User: This site is a mostly helical surface where acidic and basic side chains crowd around a few exposed phenylalanines. A binder has to pair charges and cover greasy patches almost side by side. The target is a conserved domain protein from Eubacteriales, and the starting point is an antibody Fv.
Target sequence: MINNKFSVLLGERLIKITEISERTGVSRTTLTNLYYKRSKSISFDVLNKLCEFFDCSIEDIIEFKK
Starting heavy and light chains: VH: QVQLQESGPGLVKPSETLSLTCTVSGGSISSGIRIWGWIRQPPGKGLEWIGSIYQSGNTLYNPSLKSRVTISVDTSKNQFSLKMNSMTAADTAVYYCARERLPRRESRRSRLSLVFDYWGQGTLVTVSS VL: QSALTQPPSVSGAPGQRVAISCTGSSADDDYFSGVHWYQQLPRTAPKLLIYGDDNRPSGVPDRFSGSQSGTSASLVITGLQPEDEADYFCQSFDVSLRADVFGTGTKVTVL

Predicted complex (target, then binder):
Amino acid sequence: MINNKFSVLLGERLIKITEISERTGVSRTTLTNLYYKRSKSISFDVLNKLCEFFDCSIEDIIEFKK
Amino acid sequence: QVQLQESGPGLVKPSETLSLTCTVSGGSISSGIRIWGWIRQPPGKGLEWIGSIYQSGNTLYNPSLKSRVTISVDTSKNQFSLKMNSMTAADTAVYYCARERLPRRESRRSRLSLVFDYWGQGTLVTVSS
Amino acid sequence: QSALTQPPSVSGAPGQRVAISCTGSSADDDYFSGVHWYQQLPRTAPKLLIYGDDNRPSGVPDRFSGSQSGTSASLVITGLQPEDEADYFCQSFDVSLRADVFGTGTKVTVL
Repeated sequence: MINNKFSVLLGERLIKITEISERTGVSRTTLTNLYYKRSKSISFDVLNKLCEFFDCSIEDIIEFKK
Repeated sequence: QVQLQESGPGLVKPSETLSLTCTVSGGSISSGIRIWGWIRQPPGKGLEWIGSIYQSGNTLYNPSLKSRVTISVDTSKNQFSLKMNSMTAADTAVYYCARERLPRRESRRSRLSLVFDYWGQGTLVTVSS
Repeated sequence: QSALTQPPSVSGAPGQRVAISCTGSSADDDYFSGVHWYQQLPRTAPKLLIYGDDNRPSGVPDRFSGSQSGTSASLVITGLQPEDEADYFCQSFDVSLRADVFGTGTKVTVL
């Protein structure tokens, strides 16, 4: 099962989705859908931008649970 | 530790273009995730953010300066640069380059935003005929 | 144009407490981010003093502290010392402008 950890990351970093959107260029809709776990996919471009912004690895955003 | 050093002309004529370079040492501009910015300070006055560039090439510019500012990265030279067109006397200032990053939260109540954690020494640019 | 407003100056005797406010525009719902504070000694570059409202980097004396409430943040210096005489700037991100914004600056004078 792919576990979406984006909401946990935002709870730990206390940064607003609107600021993430304006700094990274990822749309607010994309980030909001990711936050509420509505997304069924995530592009490599979005992953790259989020990892760059948060200075984190992919595992901090998504992980595979056995 | 990462160190930053500005270089460029100290004197620019009105209407001409300023070109400044920031050389990064003590680390690679392309290694890890890095955000690089330019800030200026007119003599005896406050700080004004000019713009920032992400390693990916994504840029953000101060809206009041956006029409005449370009920031770029040259990873082969471990440098990033500022180009500002149409200089006037009002652009006379000390120009700083700086590293920008999202810090780790140390407090449970903190709001986070990007911070300028390393600054160059600054270089005075005078615009005079 | 959005600005972070600071008092132009504050002063105190050695050992006293001073506080510097940093206030954003309250008219727009522009969501002030975490506020950072920088110390600028005479003829030097700014140095990070406080980040994310209340976090103190390693090497910064614990007499410097930050706090925040709503659209306002404060830098507090307790046990004021002569070497604290400097300019202090707050900084945050203005979402509506898509811009990093510095405060107007406060000169701290030690009497």
How does the starting antibody meet this surface?

Expert: One caution first: every structure and every effect on binding discussed here comes from a prediction model, not from a laboratory test. Residues are numbered sequentially along each chain.

In the starting model, target Arg23 is a hub. Heavy-chain Glu100 and light-chain Asp100 both form salt bridges with it, and light-chain Phe93 lies against it and its neighbours Glu19 and Glu22. Light-chain Arg98 pairs with target Glu22. The heavy-chain CDR-H2 loop works around target Glu52, while heavy-chain Leu102 covers target Phe53 and Phe54. This antibody is the first reference.

User: The first trial makes three changes: heavy-chain Arg105 to Asn and Arg111 to Met, both in CDR-H3, and light-chain Asp100 to Trp in CDR-L3. What happens?

Expert: The trio is predicted to be harmful, so the reference stays. Arg105 had hydrogen-bonded to the backbone of target Glu12 and rested on Glu12 and Leu14; Arg111 only grazed Leu14; Asp100 held its salt bridge with Arg23. None of the replacements is placed reliably. Two positive charges and one negative charge disappear together, so the loss can't be assigned to any one change.

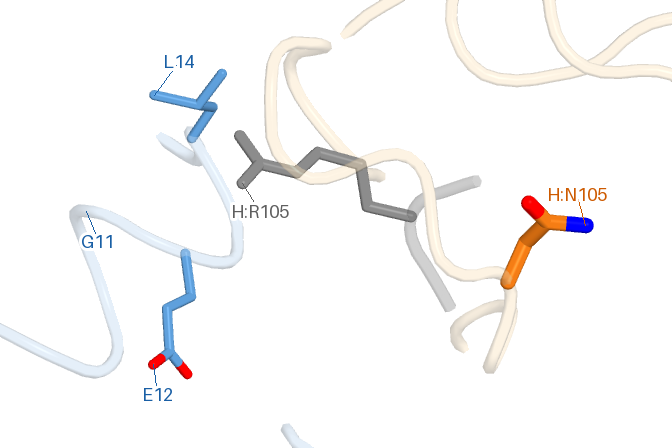
Heavy-chain Arg105 to Asn, laid onto the earlier pose, near target Gly11, Glu12 and Leu14 (old side chain gray, new one orange, target blue). Only one of the repeated predictions is pictured each time, with dashes for its possible hydrogen bonds; the text follows the consensus of the predictions, so the two can differ.

User: Next, a single change in CDR-H3: heavy-chain Ser113 to Trp. Ser113 hydrogen-bonds to target Glu19 and Arg23. Could a big aromatic ring do better?

Expert: It scores below the reference and is dropped. The model gives Trp113 no dependable position, so the serine's two hydrogen bonds have no clear replacement. A likely reason is size: tryptophan is far bulkier than the small polar residue it replaces.

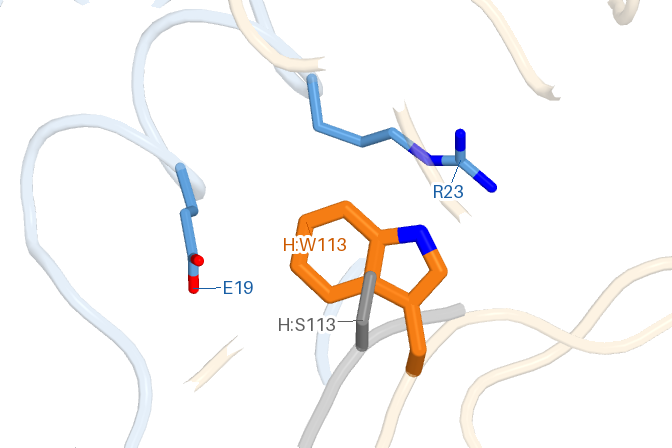
Heavy-chain Ser113 to Trp, with target Glu19 and Arg23.

User: And light-chain Val95 to Tyr in CDR-L3? The valine sits against target Thr18 and Glu19.

Expert: This trial is predicted to be harmless but no improvement, so the reference is kept. Tyr95 moves its contact to target Lys16. Elsewhere, heavy-chain Tyr54 gains a hydrogen bond to Arg23, while heavy-chain Ile33 and Ser56 lose contacts with Glu52 and light-chain Ser33 loses its hydrogen bond to Glu19. Perhaps these gains and losses roughly cancel.

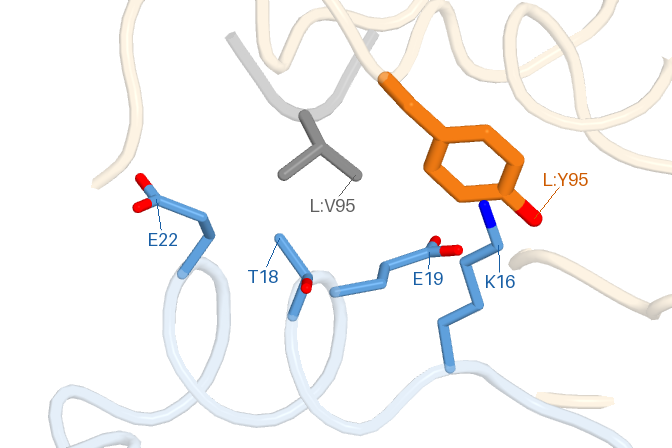
Light-chain Val95 to Tyr, with target Lys16, Thr18, Glu19 and Glu22.

User: Now three CDR-H3 changes at once: heavy-chain Arg109 to Tyr, Arg111 to Val and Ser113 to Tyr.

Expert: Computed binding goes down, and the reference stands. The two arginines had only brushed target Leu14, whereas Ser113 had hydrogen bonds to Glu19 and Arg23. None of the new side chains settles into a trustworthy position. Losing the serine's bonds may matter, but the trial doesn't separate the three changes.

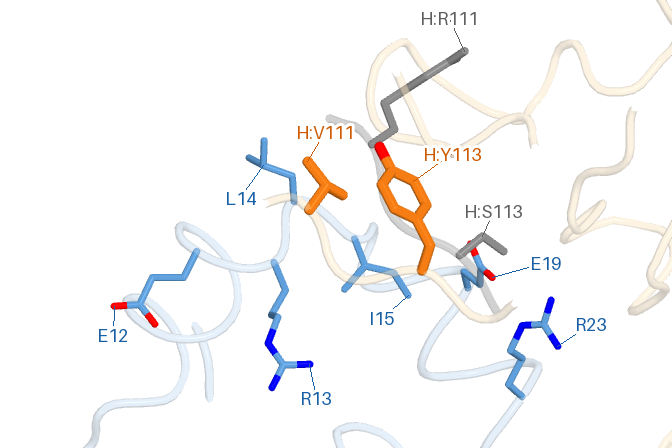
Heavy-chain Arg111 to Val and Ser113 to Tyr, laid onto the earlier pose, with target Glu12, Arg13, Leu14, Ile15, Glu19 and Arg23.

User: What about heavy-chain Leu102 to Ala, heavy-chain Ser113 to Asp and light-chain Phe93 to His together?

Expert: The combination is expected to be a weaker binder than the reference, which remains in place. Leu102 had covered target Phe53 and Phe54, and Phe93 had lain over Glu19, Glu22 and Arg23. With the replacements poorly defined in the model, reduced nonpolar cover is a plausible cause, though Ser113 changed too and blame can't be divided.

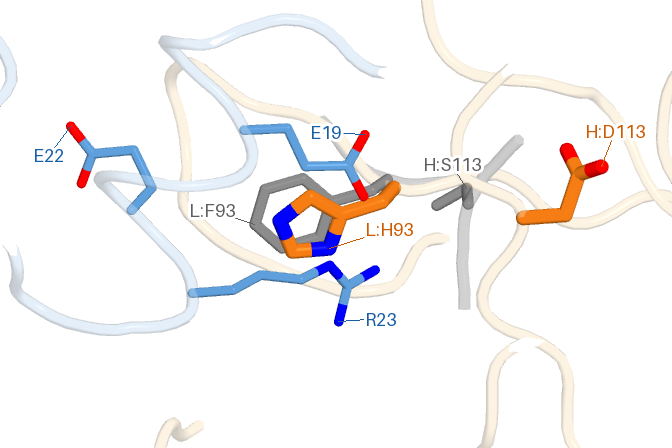
Light-chain Phe93 to His and heavy-chain Ser113 to Asp, laid onto the earlier pose, with target Glu19, Glu22 and Arg23.

User: Then a very small change in CDR-H2: heavy-chain Tyr54 to Phe. It removes one hydroxyl, and Tyr54 hydrogen-bonds to the backbone of target Arg23.

Expert: It is predicted to be helpful, and Phe54 is carried forward in a new reference. The hydrogen bond goes, but the ring keeps its contact with target Glu52 and adds one with Phe53. The inference is that a fully nonpolar ring suits the neighbourhood of Phe53 better than one carrying a hydroxyl.

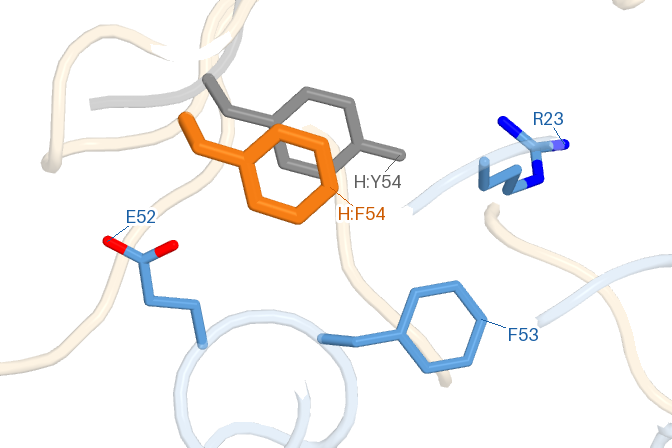
Heavy-chain Tyr54 to Phe, with target Arg23, Glu52 and Phe53.

User: With Phe54 in place, light-chain Phe93 to Glu is tried. Arg23 is nearby, so might a negative charge pay off?

Expert: It scores far below the reference and is rejected. Phe93 touches Arg23, but also target Glu19 and Glu22. A glutamate there would probably be repelled by those two acids, besides giving up the aromatic surface. The model finds no reliable placement for it.

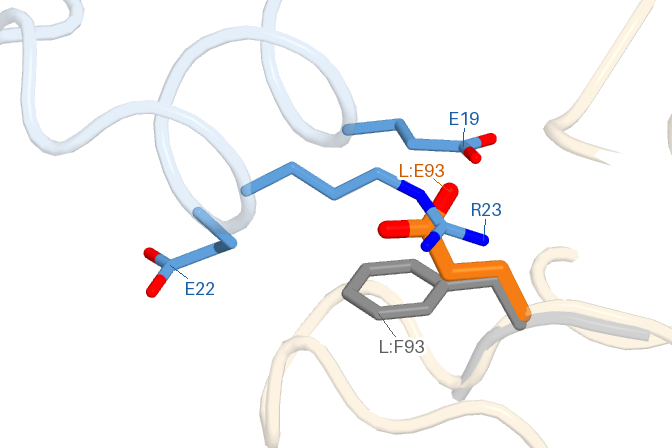
Light-chain Phe93 to Glu, laid onto the earlier pose, with target Glu19, Glu22 and Arg23.

User: Another triple: heavy-chain Ile35 to Arg in CDR-H1, heavy-chain Ser113 to Lys, and light-chain Arg98 to Tyr.

Expert: Computed binding goes down sharply, so none of these is kept. Ile35 made only slight contact with target Glu52, but Ser113 hydrogen-bonded to Glu19 and Arg23, and Arg98 had a salt bridge with Glu22. Tyrosine can't replace that charge pairing, which may contribute; the three effects remain tangled, and the new side chains are ill-defined.

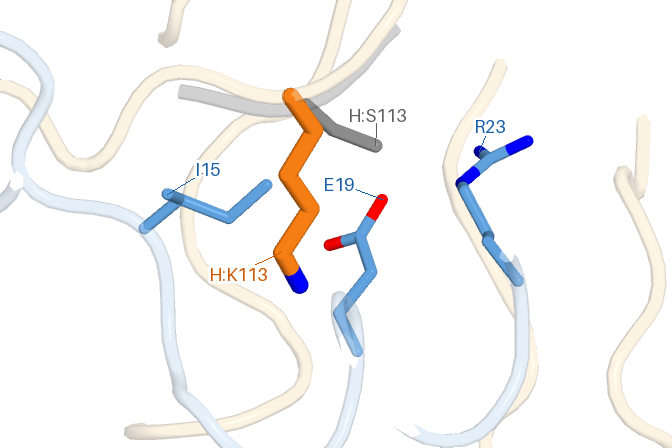
Heavy-chain Ser113 to Lys, laid onto the earlier pose, with target Ile15, Glu19 and Arg23.

User: Does heavy-chain Ile35 to Lys on its own tell us more? Target Glu52 is close by.

Expert: Yes: this one change is predicted to be very harmful, and Ile35 stays. That is more than the isoleucine's faint contact with Glu52 would suggest, so the contacts don't fully explain it. Possibly a charged side chain is poorly tolerated where a nonpolar one sat, even with an acid nearby. Lys35 has no dependable pose.

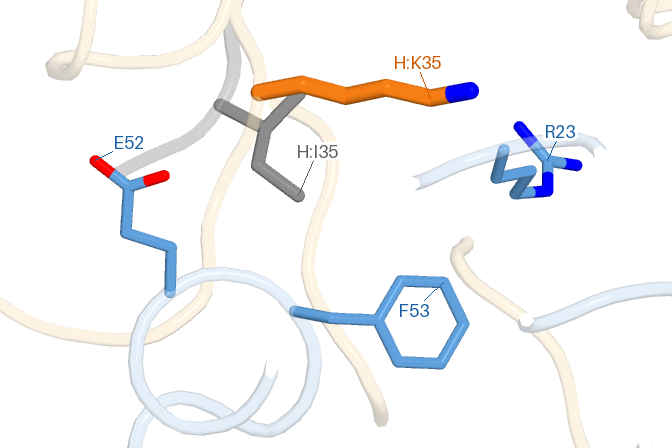
Heavy-chain Ile35 to Lys, laid onto the earlier pose, with target Arg23, Glu52 and Phe53.

User: Now heavy-chain Glu100 to Asp in CDR-H3. The charge is the same and the side chain is one carbon shorter. Is that enough to keep the salt bridge with target Arg23?

Expert: Apparently not: the variant is expected to be a much weaker binder, and Glu100 is retained. The model no longer shows a reliable contact from this position. Since charge is unchanged, the shorter reach of aspartate is the likeliest explanation.

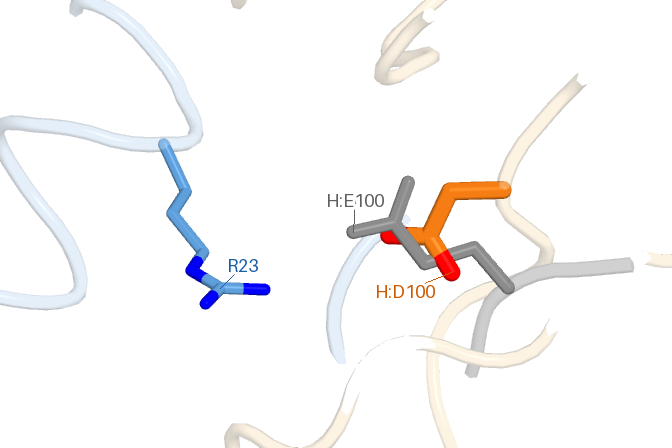
Heavy-chain Glu100 to Asp, with target Arg23.

User: Light-chain Asp100 also pairs with Arg23. What does changing it to Val do?

Expert: It is predicted to be strongly harmful, and the reference holds. Valine has no charge, so it can't form the salt bridge that Asp100 makes with Arg23, and the model doesn't place it with confidence. Losing that pairing is the simplest reading.

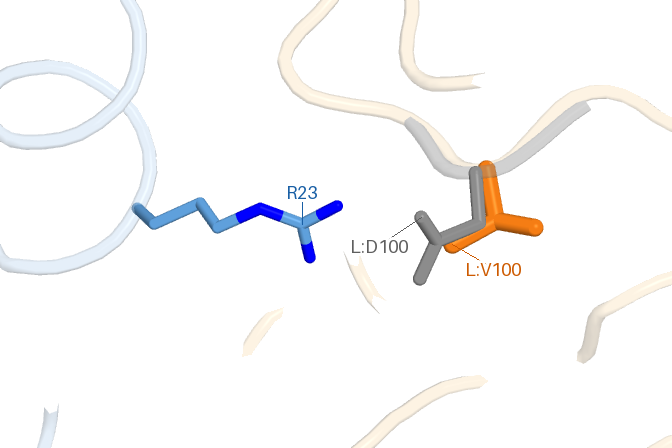
Light-chain Asp100 to Val, laid onto the earlier pose, with target Arg23.

User: Next come heavy-chain Ser56 to His in CDR-H2, heavy-chain Leu112 to Ser in CDR-H3, and light-chain Asp53 to Asn in CDR-L2.

Expert: Together they score above the reference, and all three are carried forward. His56 keeps a hydrogen bond to target Glu52 and rests against it. Ser112 touches Arg13, Leu14 and Ile15 only lightly, where Leu112 had lain on Arg13. Light-chain residue 53 has no steady target contact before or after. Elsewhere, Phe54 reaches Thr24, and heavy-chain Asn58 gains hydrogen bonds with the backbones of Glu22 and Arg23. Those gains may help, but no single change can take the credit.

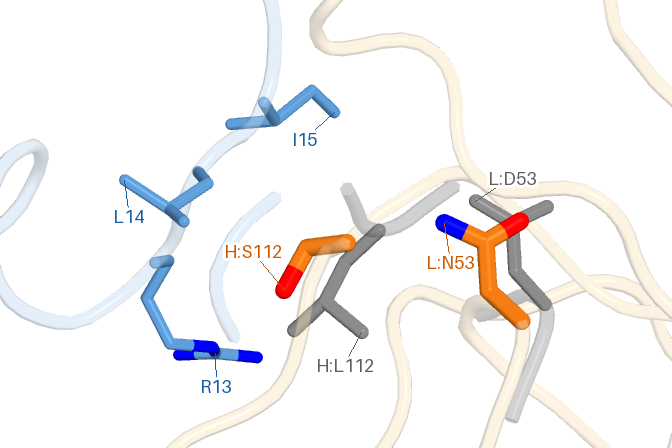
Heavy-chain Leu112 to Ser and light-chain Asp53 to Asn, with target Arg13, Leu14 and Ile15.

User: From that reference, the next trial combines heavy-chain Gly32 to Asn, Leu60 to Gly and Glu100 to Trp.

Expert: This one lands far below the reference and is discarded. Gly32 and Asn32 both merely skim target Asp55, and Leu60 had only light contact with Glu22 and Arg23. Glu100 gives up its salt bridge with Arg23, and Trp100 makes no steady contact. That lost pairing is a reasonable suspect, not a proven one, in a triple change.

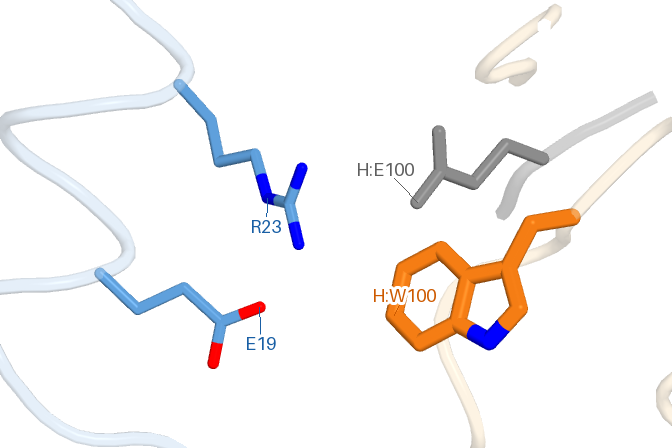
Heavy-chain Glu100 to Trp, with target Glu19 and Arg23.

User: What about heavy-chain Glu106 to Leu in CDR-H3? Glu106 has no steady contact with the target.

Expert: Computed binding goes up, and Leu106 joins the reference. It now lies against target Arg13 and Leu14. Nearby, Ser112 gains a hydrogen bond to the backbone of Arg13, and the backbone of Leu114 gains one to Glu19. A nonpolar side chain probably suits Leu14 better than an idle charge does.

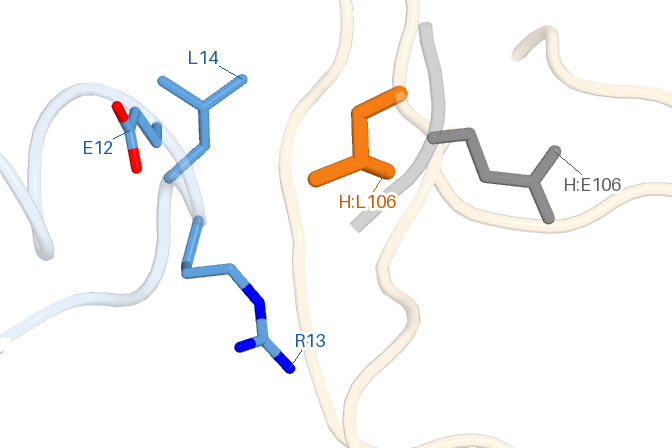
Heavy-chain Glu106 to Leu, the old binder laid onto the new pose, with target Glu12, Arg13 and Leu14.

User: Suppose heavy-chain His56 goes back to Ser. Does the histidine matter?

Expert: Hardly, by this prediction: the two are about level, and the reference keeps His56. Either side chain hydrogen-bonds to target Glu52. Serine brings back some contacts around Glu52 and Arg23, while Phe54 loses Thr24 and Asn58 loses its bond to the backbone of Glu22. The similar score may reflect that both residues are polar and can serve Glu52.

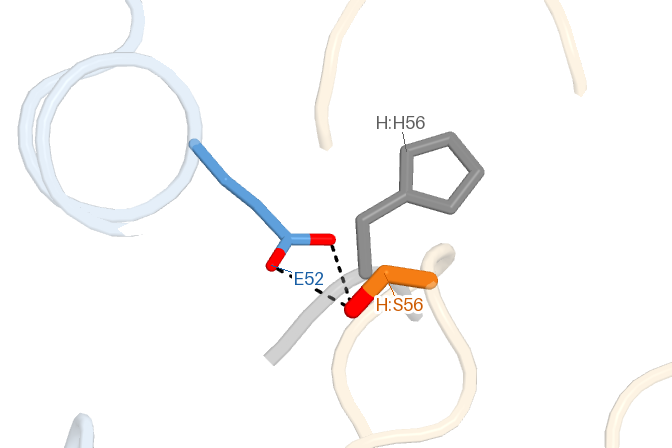
Heavy-chain His56 to Ser, the old binder laid onto the new pose, with target Glu52.

User: And heavy-chain Phe54 back to Tyr, now that its surroundings have changed?

Expert: It is predicted to be severely harmful, so Phe54 stays. The phenylalanine touches target Thr24, Glu52 and Phe53; the tyrosine sits on Arg23 instead. The backbone hydrogen bonds from heavy-chain Leu102 and Pro103 to Arg13 also vanish. As before, the added hydroxyl seems to suit this partly greasy spot poorly.

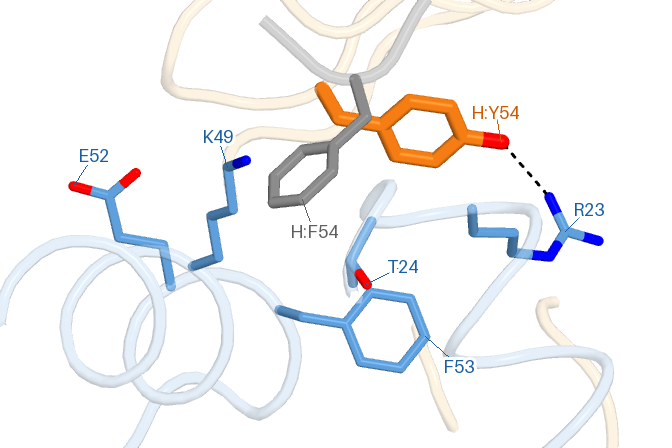
Heavy-chain Phe54 to Tyr, with target Arg23, Thr24, Lys49, Glu52 and Phe53.

User: So which design comes out on top?

Expert: The reference with heavy-chain Phe54, His56, Leu106 and Ser112 plus light-chain Asn53. It scores far above the starting antibody, and its predicted interface is confident.
Best design, heavy and light chains: VH: QVQLQESGPGLVKPSETLSLTCTVSGGSISSGIRIWGWIRQPPGKGLEWIGSIFQHGNTLYNPSLKSRVTISVDTSKNQFSLKMNSMTAADTAVYYCARERLPRRLSRRSRSSLVFDYWGQGTLVTVSS VL: QSALTQPPSVSGAPGQRVAISCTGSSADDDYFSGVHWYQQLPRTAPKLLIYGNDNRPSGVPDRFSGSQSGTSASLVITGLQPEDEADYFCQSFDVSLRADVFGTGTKVTVL

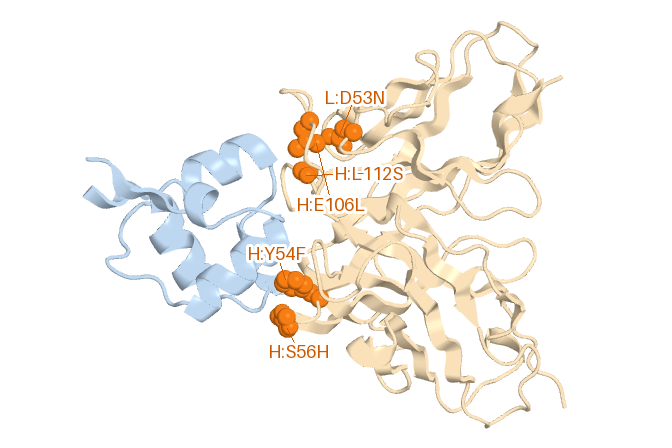
The whole final complex, target pale blue and binder pale orange, with side chains that differ from the start as orange spheres.

User: What does this target want from a binder, then?

Expert: The predictions favor acids that reach target Arg23: glutamate at heavy-chain 100, where even aspartate falls short, and aspartate at light-chain 100. They favor a nonpolar aromatic at heavy-chain 54, where phenylalanine beats tyrosine in both directions, and at light-chain 93, where a negative charge would face Glu19 and Glu22. Leucine at heavy-chain 106 is favored beside Leu14, and isoleucine at heavy-chain 35 over lysine.

Small, polar serine is the best choice tried at heavy-chain 113, though only tryptophan was tested there alone. Heavy-chain 56 accepts serine or histidine against Glu52, and light-chain 95 tolerates valine or tyrosine. Keeping light-chain Arg98 opposite Glu22, heavy-chain Leu102 over the phenylalanines and heavy-chain Arg105 near Glu12 is sensible but less certain, since each was changed only alongside others. The same doubt covers the benefit of heavy-chain Ser112 and light-chain Asn53.

What to avoid is breaking the Arg23 salt bridges, placing acids beside Glu19 and Glu22, or putting a charge at heavy-chain 35 simply because Glu52 is near.